# A nanobody against an anti-sigma factor, swap by swap

The target is an anti-sigma factor from Actinomycetes.

Target sequence: MGDPQATNGDLVELSVPASSAYLAVLRTTSAGLGARLGLTLDDIEDLRIAVDEACAMLLPIAQANAHLNCRFQLHDDALEVIVSVAAARTELPARDSFAWTVLSALAGEVYSSIDNGRVTITLRKNRG

Starting nanobody, numbered straight along the chain: EVQLVESGGGLVQAGGSLRLSCVASGITLRGHRLAWYRQPPGNERDWVATIAARVTSYADSVKGRFTVSRDNAKNTLYLQMNSLEPEDTATYYCWDQREQIWGQGTLVTVSS

Backbone model:
Amino acid sequence: MGDPQATNGDLVELSVPASSAYLAVLRTTSAGLGARLGLTLDDIEDLRIAVDEACAMLLPIAQANAHLNCRFQLHDDALEVIVSVAAARTELPARDSFAWTVLSALAGEVYSSIDNGRVTITLRKNRG
Amino acid sequence: EVQLVESGGGLVQAGGSLRLSCVASGITLRGHRLAWYRQPPGNERDWVATIAARVTSYADSVKGRFTVSRDNAKNTLYLQMNSLEPEDTATYYCWDQREQIWGQGTLVTVSS
């Protein structure tokens, strides 16, 4: 599923069970795509940590048997990672919490949304 | 075998300083959420400080006196403790949240 505003770059989409057992798959995919875009090793490590933290925020609120859907939108100068889950609870930690502070420090641009019971966290890591 | 080993504890007078170290083997600490906890004699283990990436957070009782840091090259987590008070007497533990493992602890005794 492509966003018309993002059609000039590749989209990679991945769905894994919403379980900590599968987070390594998301971290590894993030690292591989970051490397393809020429992110530095430090930026790739920041991205891996940010993905891990974003997923850690979504797992406790996920519906039973839900999947984490992760869309990796490749831009000329950035990697956008969009992680979502069908949620049993729509409450996220307060924006001044440690988790959000870590995400902001690592990704720079962080967004969240709630739509029809689906909670989404979007990270954008610019090539630096 | 994955291990965390704390060191640097000891006896110190009130107002003094100590630096605790937590060295990891069998894993790389880079990128992990790490924390220090302490257990005063006869009491439960209390949270002291957390570090993830470059972000830190501290318990109110230690803010301004303690600093948590990490040296990725040495695979070591540190806790710098200044202006120590007798109430800081405890066994101090490092905690790796990703791996869900504790160190063995190092005793800090602050005498008045």
């Amino acid at each position: 599923m492509g966003d018309p505003q993002a059609t000039n770059g590749d989209l990679v989409e991945l769905s894994v069970p919403a379980s900590s057992a599968y987070l390594a798959v998301l971290r590894t995919t993030s690292a591989g795509l970051g490397a393809r875009l020429g992110l530095t090793l430090d930026d790739i490590e920041d991205l891996r940590i940010a993905v891990d933290e974003a997923c850690a925020m979504l797992l406790p609120i996920a519906q039973a048997n839900a999947h984490l859907n992760c869309r990796f939108q490749l831009h000329d100068d950035a990697l956008e990672v969009i992680v979502s889950v069908a949620a049993a609870r729509t409450e996220l930690p307060a924006r001044d919490s440690f988790a959000w502070t870590v995400l902001s420090a690592l990704a720079g641009e962080v967004y969240s949304s709630i739509d029809n019971g689906r909670v989404t966290i979007t990270l954008r890591k610019n090539r630096g | 075998e994955v291990q965390l080993v704390e060191s640097g504890g000891g006896l110190v007078q009130a107002g003094g300083s100590l630096r605790l170290s937590c060295v990891a083997s069998g894993i790389t600490l880079r990128g992990h959420r790490l924390a220090w906890y302490r257990q005063p004699p006869g009491n439960e283990r209390d949270w002291v400080a957390t570090i993830a990436a470059r972000v830190t957070s501290y318990a109110d009782s230690v803010k301004g006196r303690f600093t948590v840091s990490r040296d990725n090259a040495k695979n070591t987590l540190y806790l710098q403790m200044n202006s120590l008070e007798p109430e800081d007497t405890a066994t101090y533990y490092c905690w790796d949240q990703r791996e869900q493992i504790w160190g063995q602890g190092t005793l800090v005794t602050v005498s008045s």

All structures and binding changes here are computed predictions, not laboratory observations.

## CDR2 and the target's helices

The first step grafts V55M onto the nanobody, which is predicted to loosen its grip. V55 nestles against the target's F98, T101 and V102, while the methionine variant cannot be placed reliably. A longer side chain may fit this patch poorly, and valine stays.

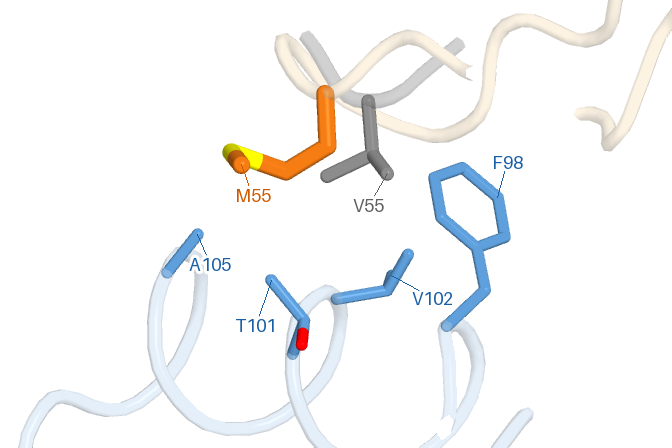
V55M beside target F98, T101, V102 and A105, with the old side chain gray, the new one orange and target residues blue. Here and below, any dashes link polar atoms that lie close in one sampled model; the discussion ignores those that don't recur across predictions.

In silico, R54Y should lower affinity. The binder's R54 forms a salt bridge with target D46 and a hydrogen bond to the backbone of target A105. Tyrosine lacks the charge for that bridge, and its binding pose is uncertain.

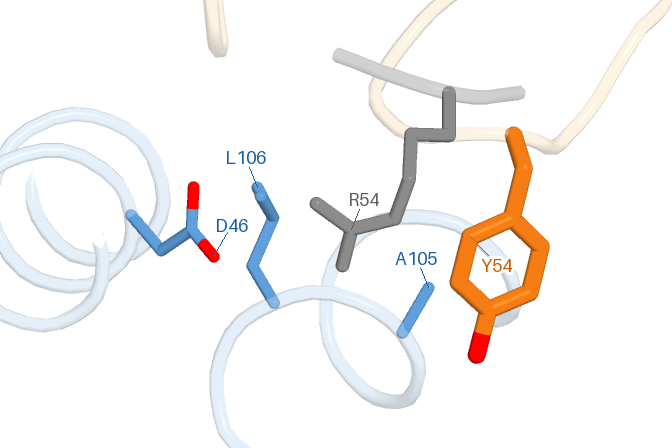
R54Y with target D46, A105 and L106.

For T56S, the predicted binding outlook is neutral. Both residues only graze target F98, so the lost methyl group probably matters little. Elsewhere, binder R30 trades its salt bridge with target D42 for one with E45. The swap is not kept.

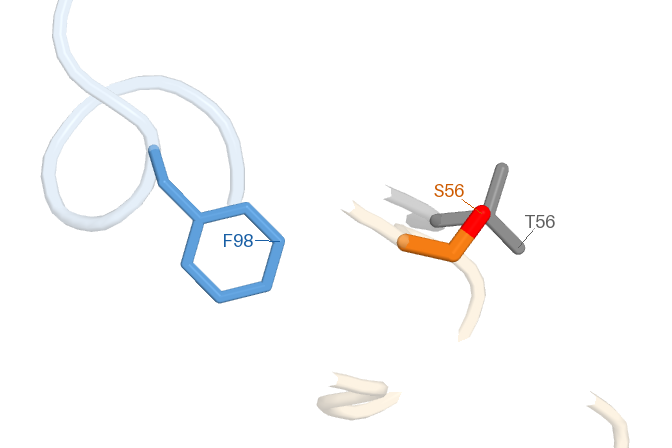
T56S next to target F98.

## Across the three loops

Grafting R98H into CDR3 weakens the modelled grip. Binder R98 lies near the target's R27 and R48, so removing its positive charge might seem helpful. Yet the histidine variant has no dependable pose, and the contacts do not explain the loss.

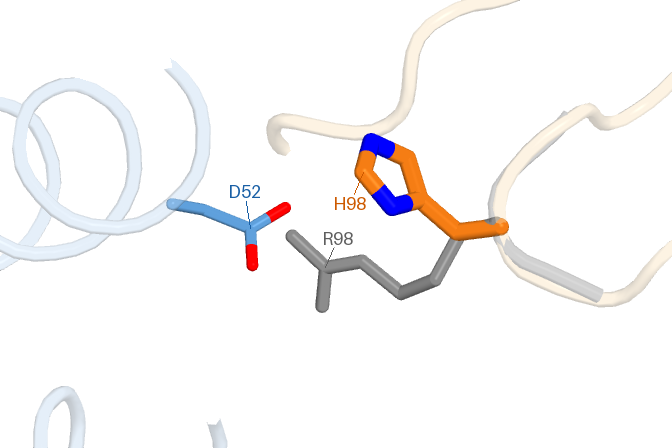
R98H, laid onto the earlier design's pose, near target D52.

By computation, S57Q in CDR2 should not alter affinity. Serine and glutamine both rest against target F98, and the extra length finds no new partner. The starting nanobody remains the best design so far.

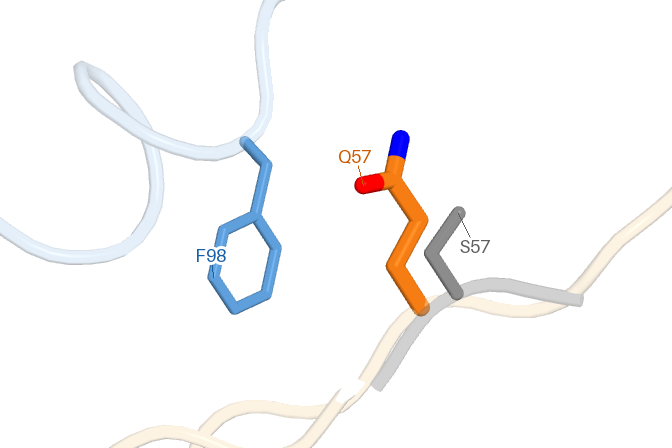
S57Q alongside target F98.

The predicted outlook for G31M, in CDR1, is negative. Glycine just brushes the target's E45 and I49, and with methionine the binding mode becomes unclear. The loop may need glycine's small size or backbone freedom.

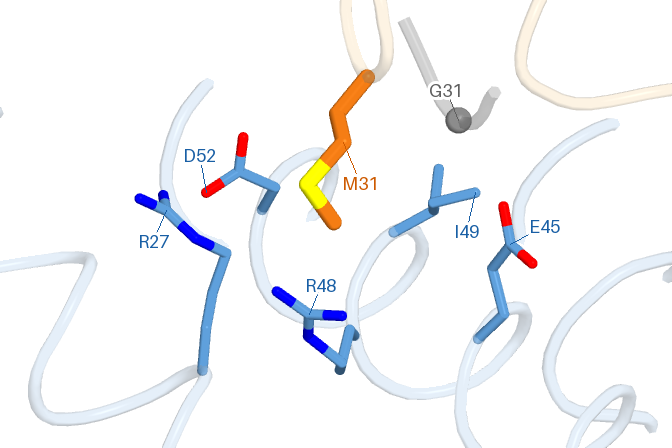
G31M with target R27, E45, R48, I49 and D52.

Putting R54I into CDR2 is predicted to loosen the grip sharply. Isoleucine's side chain can neither pair with target D46 nor donate a hydrogen bond to target A105, and no trustworthy pose emerges.

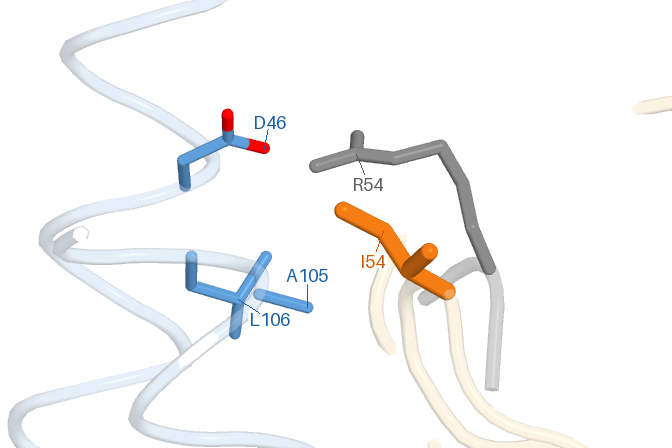
R54I, overlaid on the earlier design's pose, with target D46, A105 and L106.

In silico, G31P should reduce affinity. Glycine's light contact with target E45 and I49 gives way to an uncertain pose. Rigid proline and flexible methionine both fall short, which suggests limited room or a backbone shape that favors glycine.

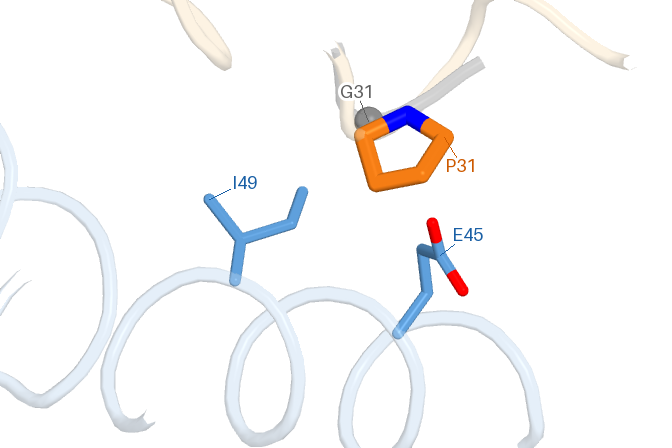
G31P, placed on the earlier design's pose, beside target E45 and I49.

For R54L, the computed outlook is strongly negative. Leucine also lacks the chemistry for arginine's bonds to target D46 and A105, and the complex is again poorly defined. All three uncharged replacements lose ground, so those polar contacts probably matter. The starting design still stands.

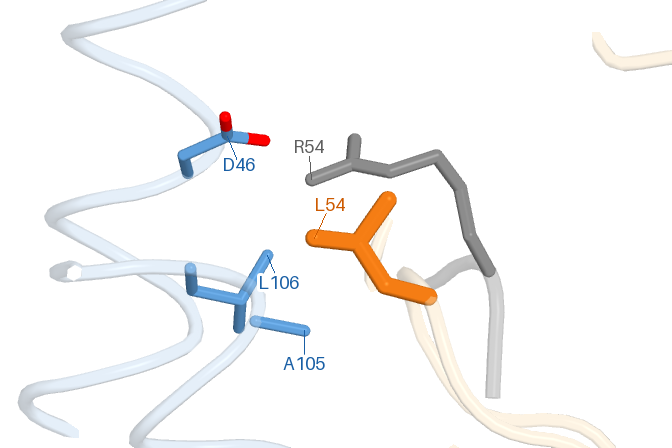
R54L, superimposed on the earlier design's pose, with target D46, A105 and L106.

## Around the target's E53 and I49

Grafting Q97R onto the starting nanobody greatly improves its predicted grip. In CDR3, glutamine has no consistent partner, whereas arginine forms a salt bridge with target E53. That glutamate already pairs with binder R33, and a second long, positive side chain appears to suit this acidic stretch of helix.

Elsewhere, binder A53 gains contact with target I49, and binder R30 loses its bridge to target D42. The Q97R variant becomes the best design so far.

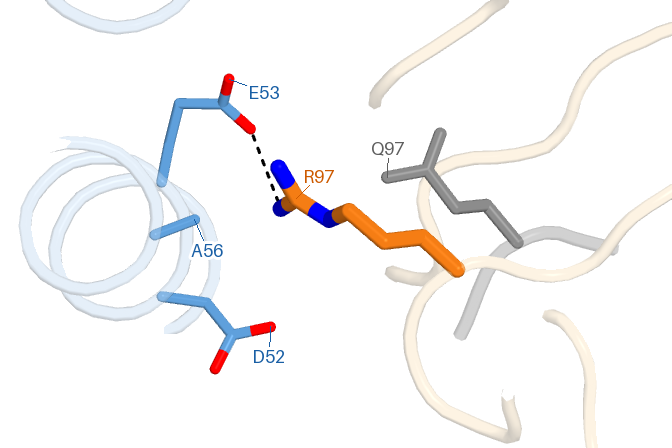
Q97R with target D52, E53 and A56.

In silico, following with R97Y should lower affinity substantially. The bridge to target E53 disappears, and tyrosine finds no lasting contact, so bulk seems no substitute for charge. Neighboring binder R98 also stops resting on target R27 and is no longer near R48. Arginine stays.

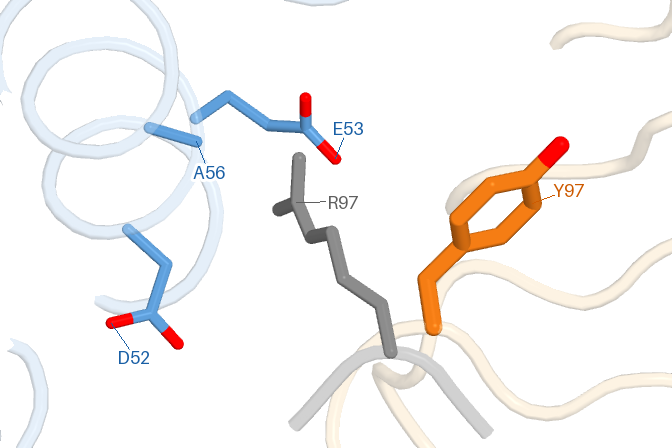
R97Y near target D52, E53 and A56.

The predicted binding outlook for A52L, in CDR2, is positive. Alanine touches the target's F98 and V102, and leucine keeps both while also reaching I49 and E53. It plausibly fills a largely hydrophobic gap between two helical stretches, although binder A53 gives up its own contact with I49. The best design so far now carries A52L/Q97R.

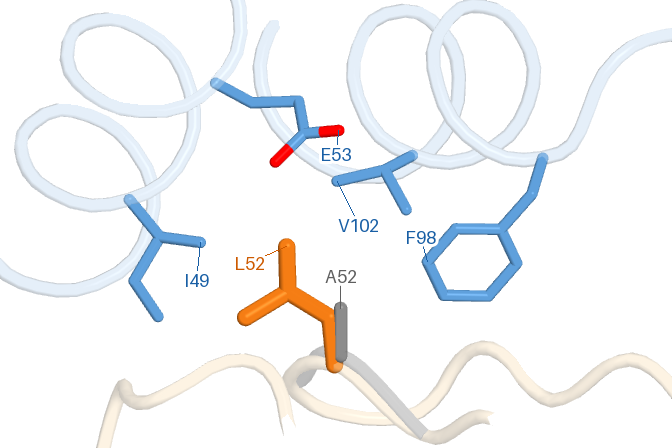
A52L among target I49, E53, F98 and V102.

Grafting R97Y onto this updated design loosens its modelled grip. Tyrosine again gives up the bridge to target E53 without settling on another partner. The charge pair seems to matter with either residue at binder position 52, and R97 is retained.

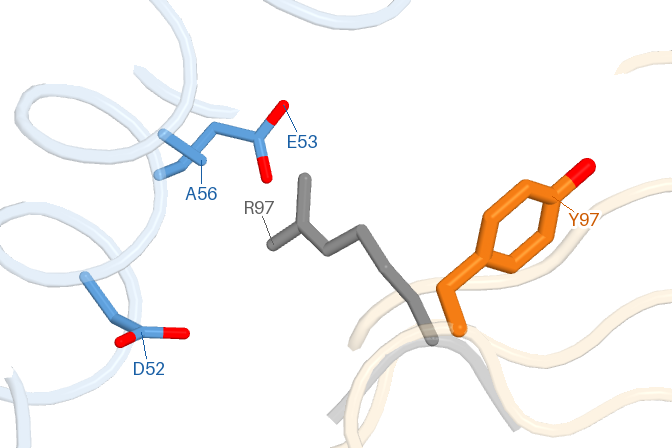
R97Y in the L52 design, with target D52, E53 and A56.

By computation, A53F in CDR2 should cut affinity steeply. Alanine sits against target L106. Phenylalanine keeps that contact and adds target I49, while binder R30 gains a salt bridge with target E45. These additions do not explain the loss, though the ring may crowd a spot where binder L52 already meets I49. Alanine stays.

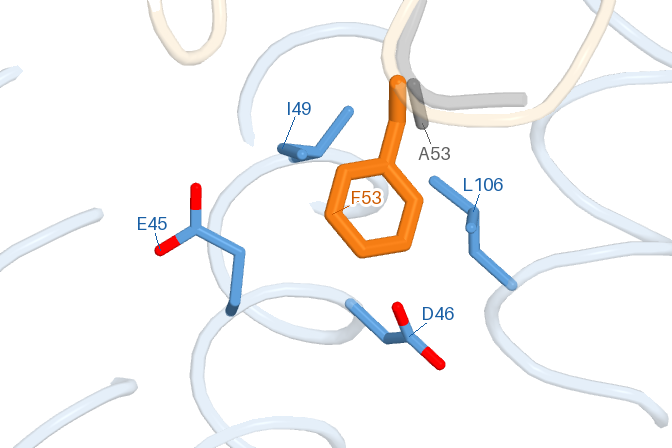
A53F with target E45, D46, I49 and L106.

For R33M, in CDR1, the predicted outlook is strongly negative. Methionine preserves arginine's contact with target F98 but loses the salt bridge to E53, and binder V55 slips away from target T101. Packing alone is apparently not enough at this position, and the swap is dropped.

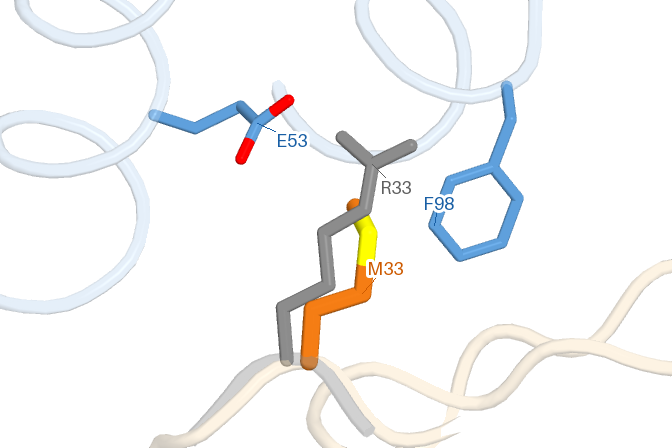
R33M beside target E53 and F98.

Adding L52E to the best design so far is expected to weaken its grip severely. Like leucine, glutamate reaches the target's I49, F98 and V102, but it brings a negative charge close to E53. Repulsion, together with the cost of burying a charge among hydrophobic groups, is the likely cause. Leucine is kept.

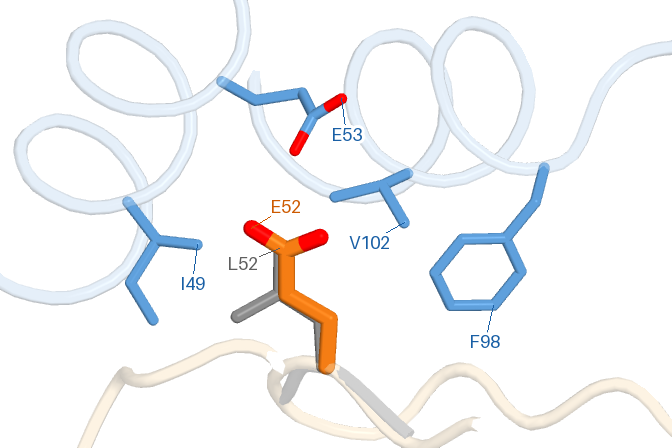
L52E among target I49, E53, F98 and V102.

In silico, R97I should lower affinity. Isoleucine loses the bridge to target E53 and makes no stable contact of its own. Binder R30 picks up a bridge to target E45, but this apparently cannot compensate. As with glutamine and tyrosine, an uncharged side chain here finds nothing to hold.

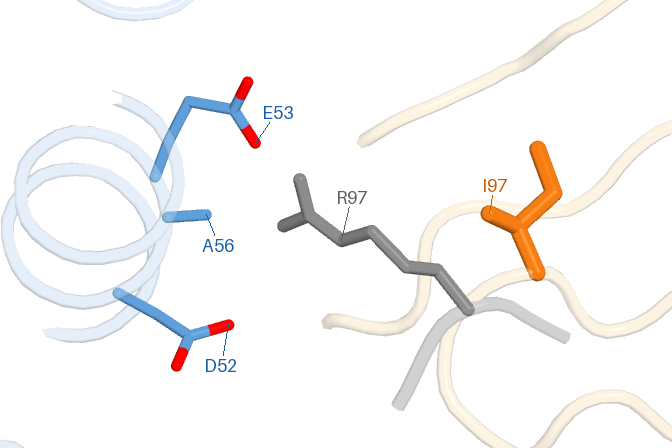
R97I with target D52, E53 and A56.

## The whole interface

The best design overall is A52L/Q97R. It has a confidently modelled interface and is predicted to bind far better than the starting nanobody.

Final sequence: EVQLVESGGGLVQAGGSLRLSCVASGITLRGHRLAWYRQPPGNERDWVATILARVTSYADSVKGRFTVSRDNAKNTLYLQMNSLEPEDTATYYCWDRREQIWGQGTLVTVSS

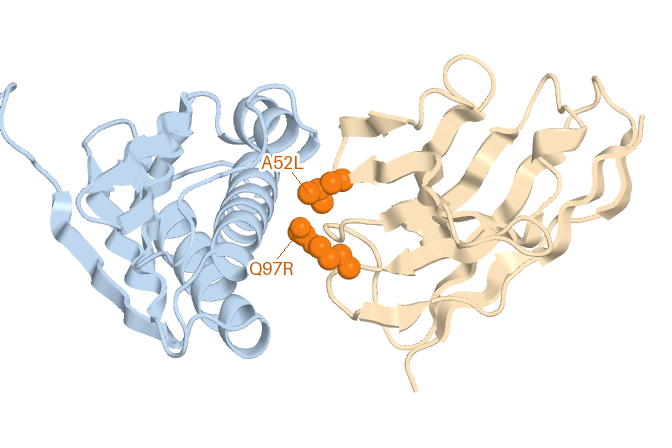
The final complex, with the target pale blue, the binder pale orange and the A52L/Q97R side chains as orange spheres.

The predictions favor a binder that meets this target's acidic residues with long, positive side chains. Binder R33 and R97 both pair with target E53, while binder R54 engages target D46 and the backbone of A105. Every uncharged replacement tried for these arginines lowers predicted affinity.

They also favor well-sized hydrophobic groups on the target's I49, F98, V102 and L106. On the binder, that means leucine at 52, alanine at 53 and valine at 55, with T50 and S57 also lying against target F98. Binder positions 56 and 57 each tolerate the one polar swap tried, without gain.

The changes to avoid in the binder, according to the predictions, are a negative charge at 52, a large ring at 53, methionine at 55, histidine at 98, and methionine or proline in place of G31. Extra contacts are not enough in themselves: the modelled gains come where a side chain suits both the space available and the charge around it.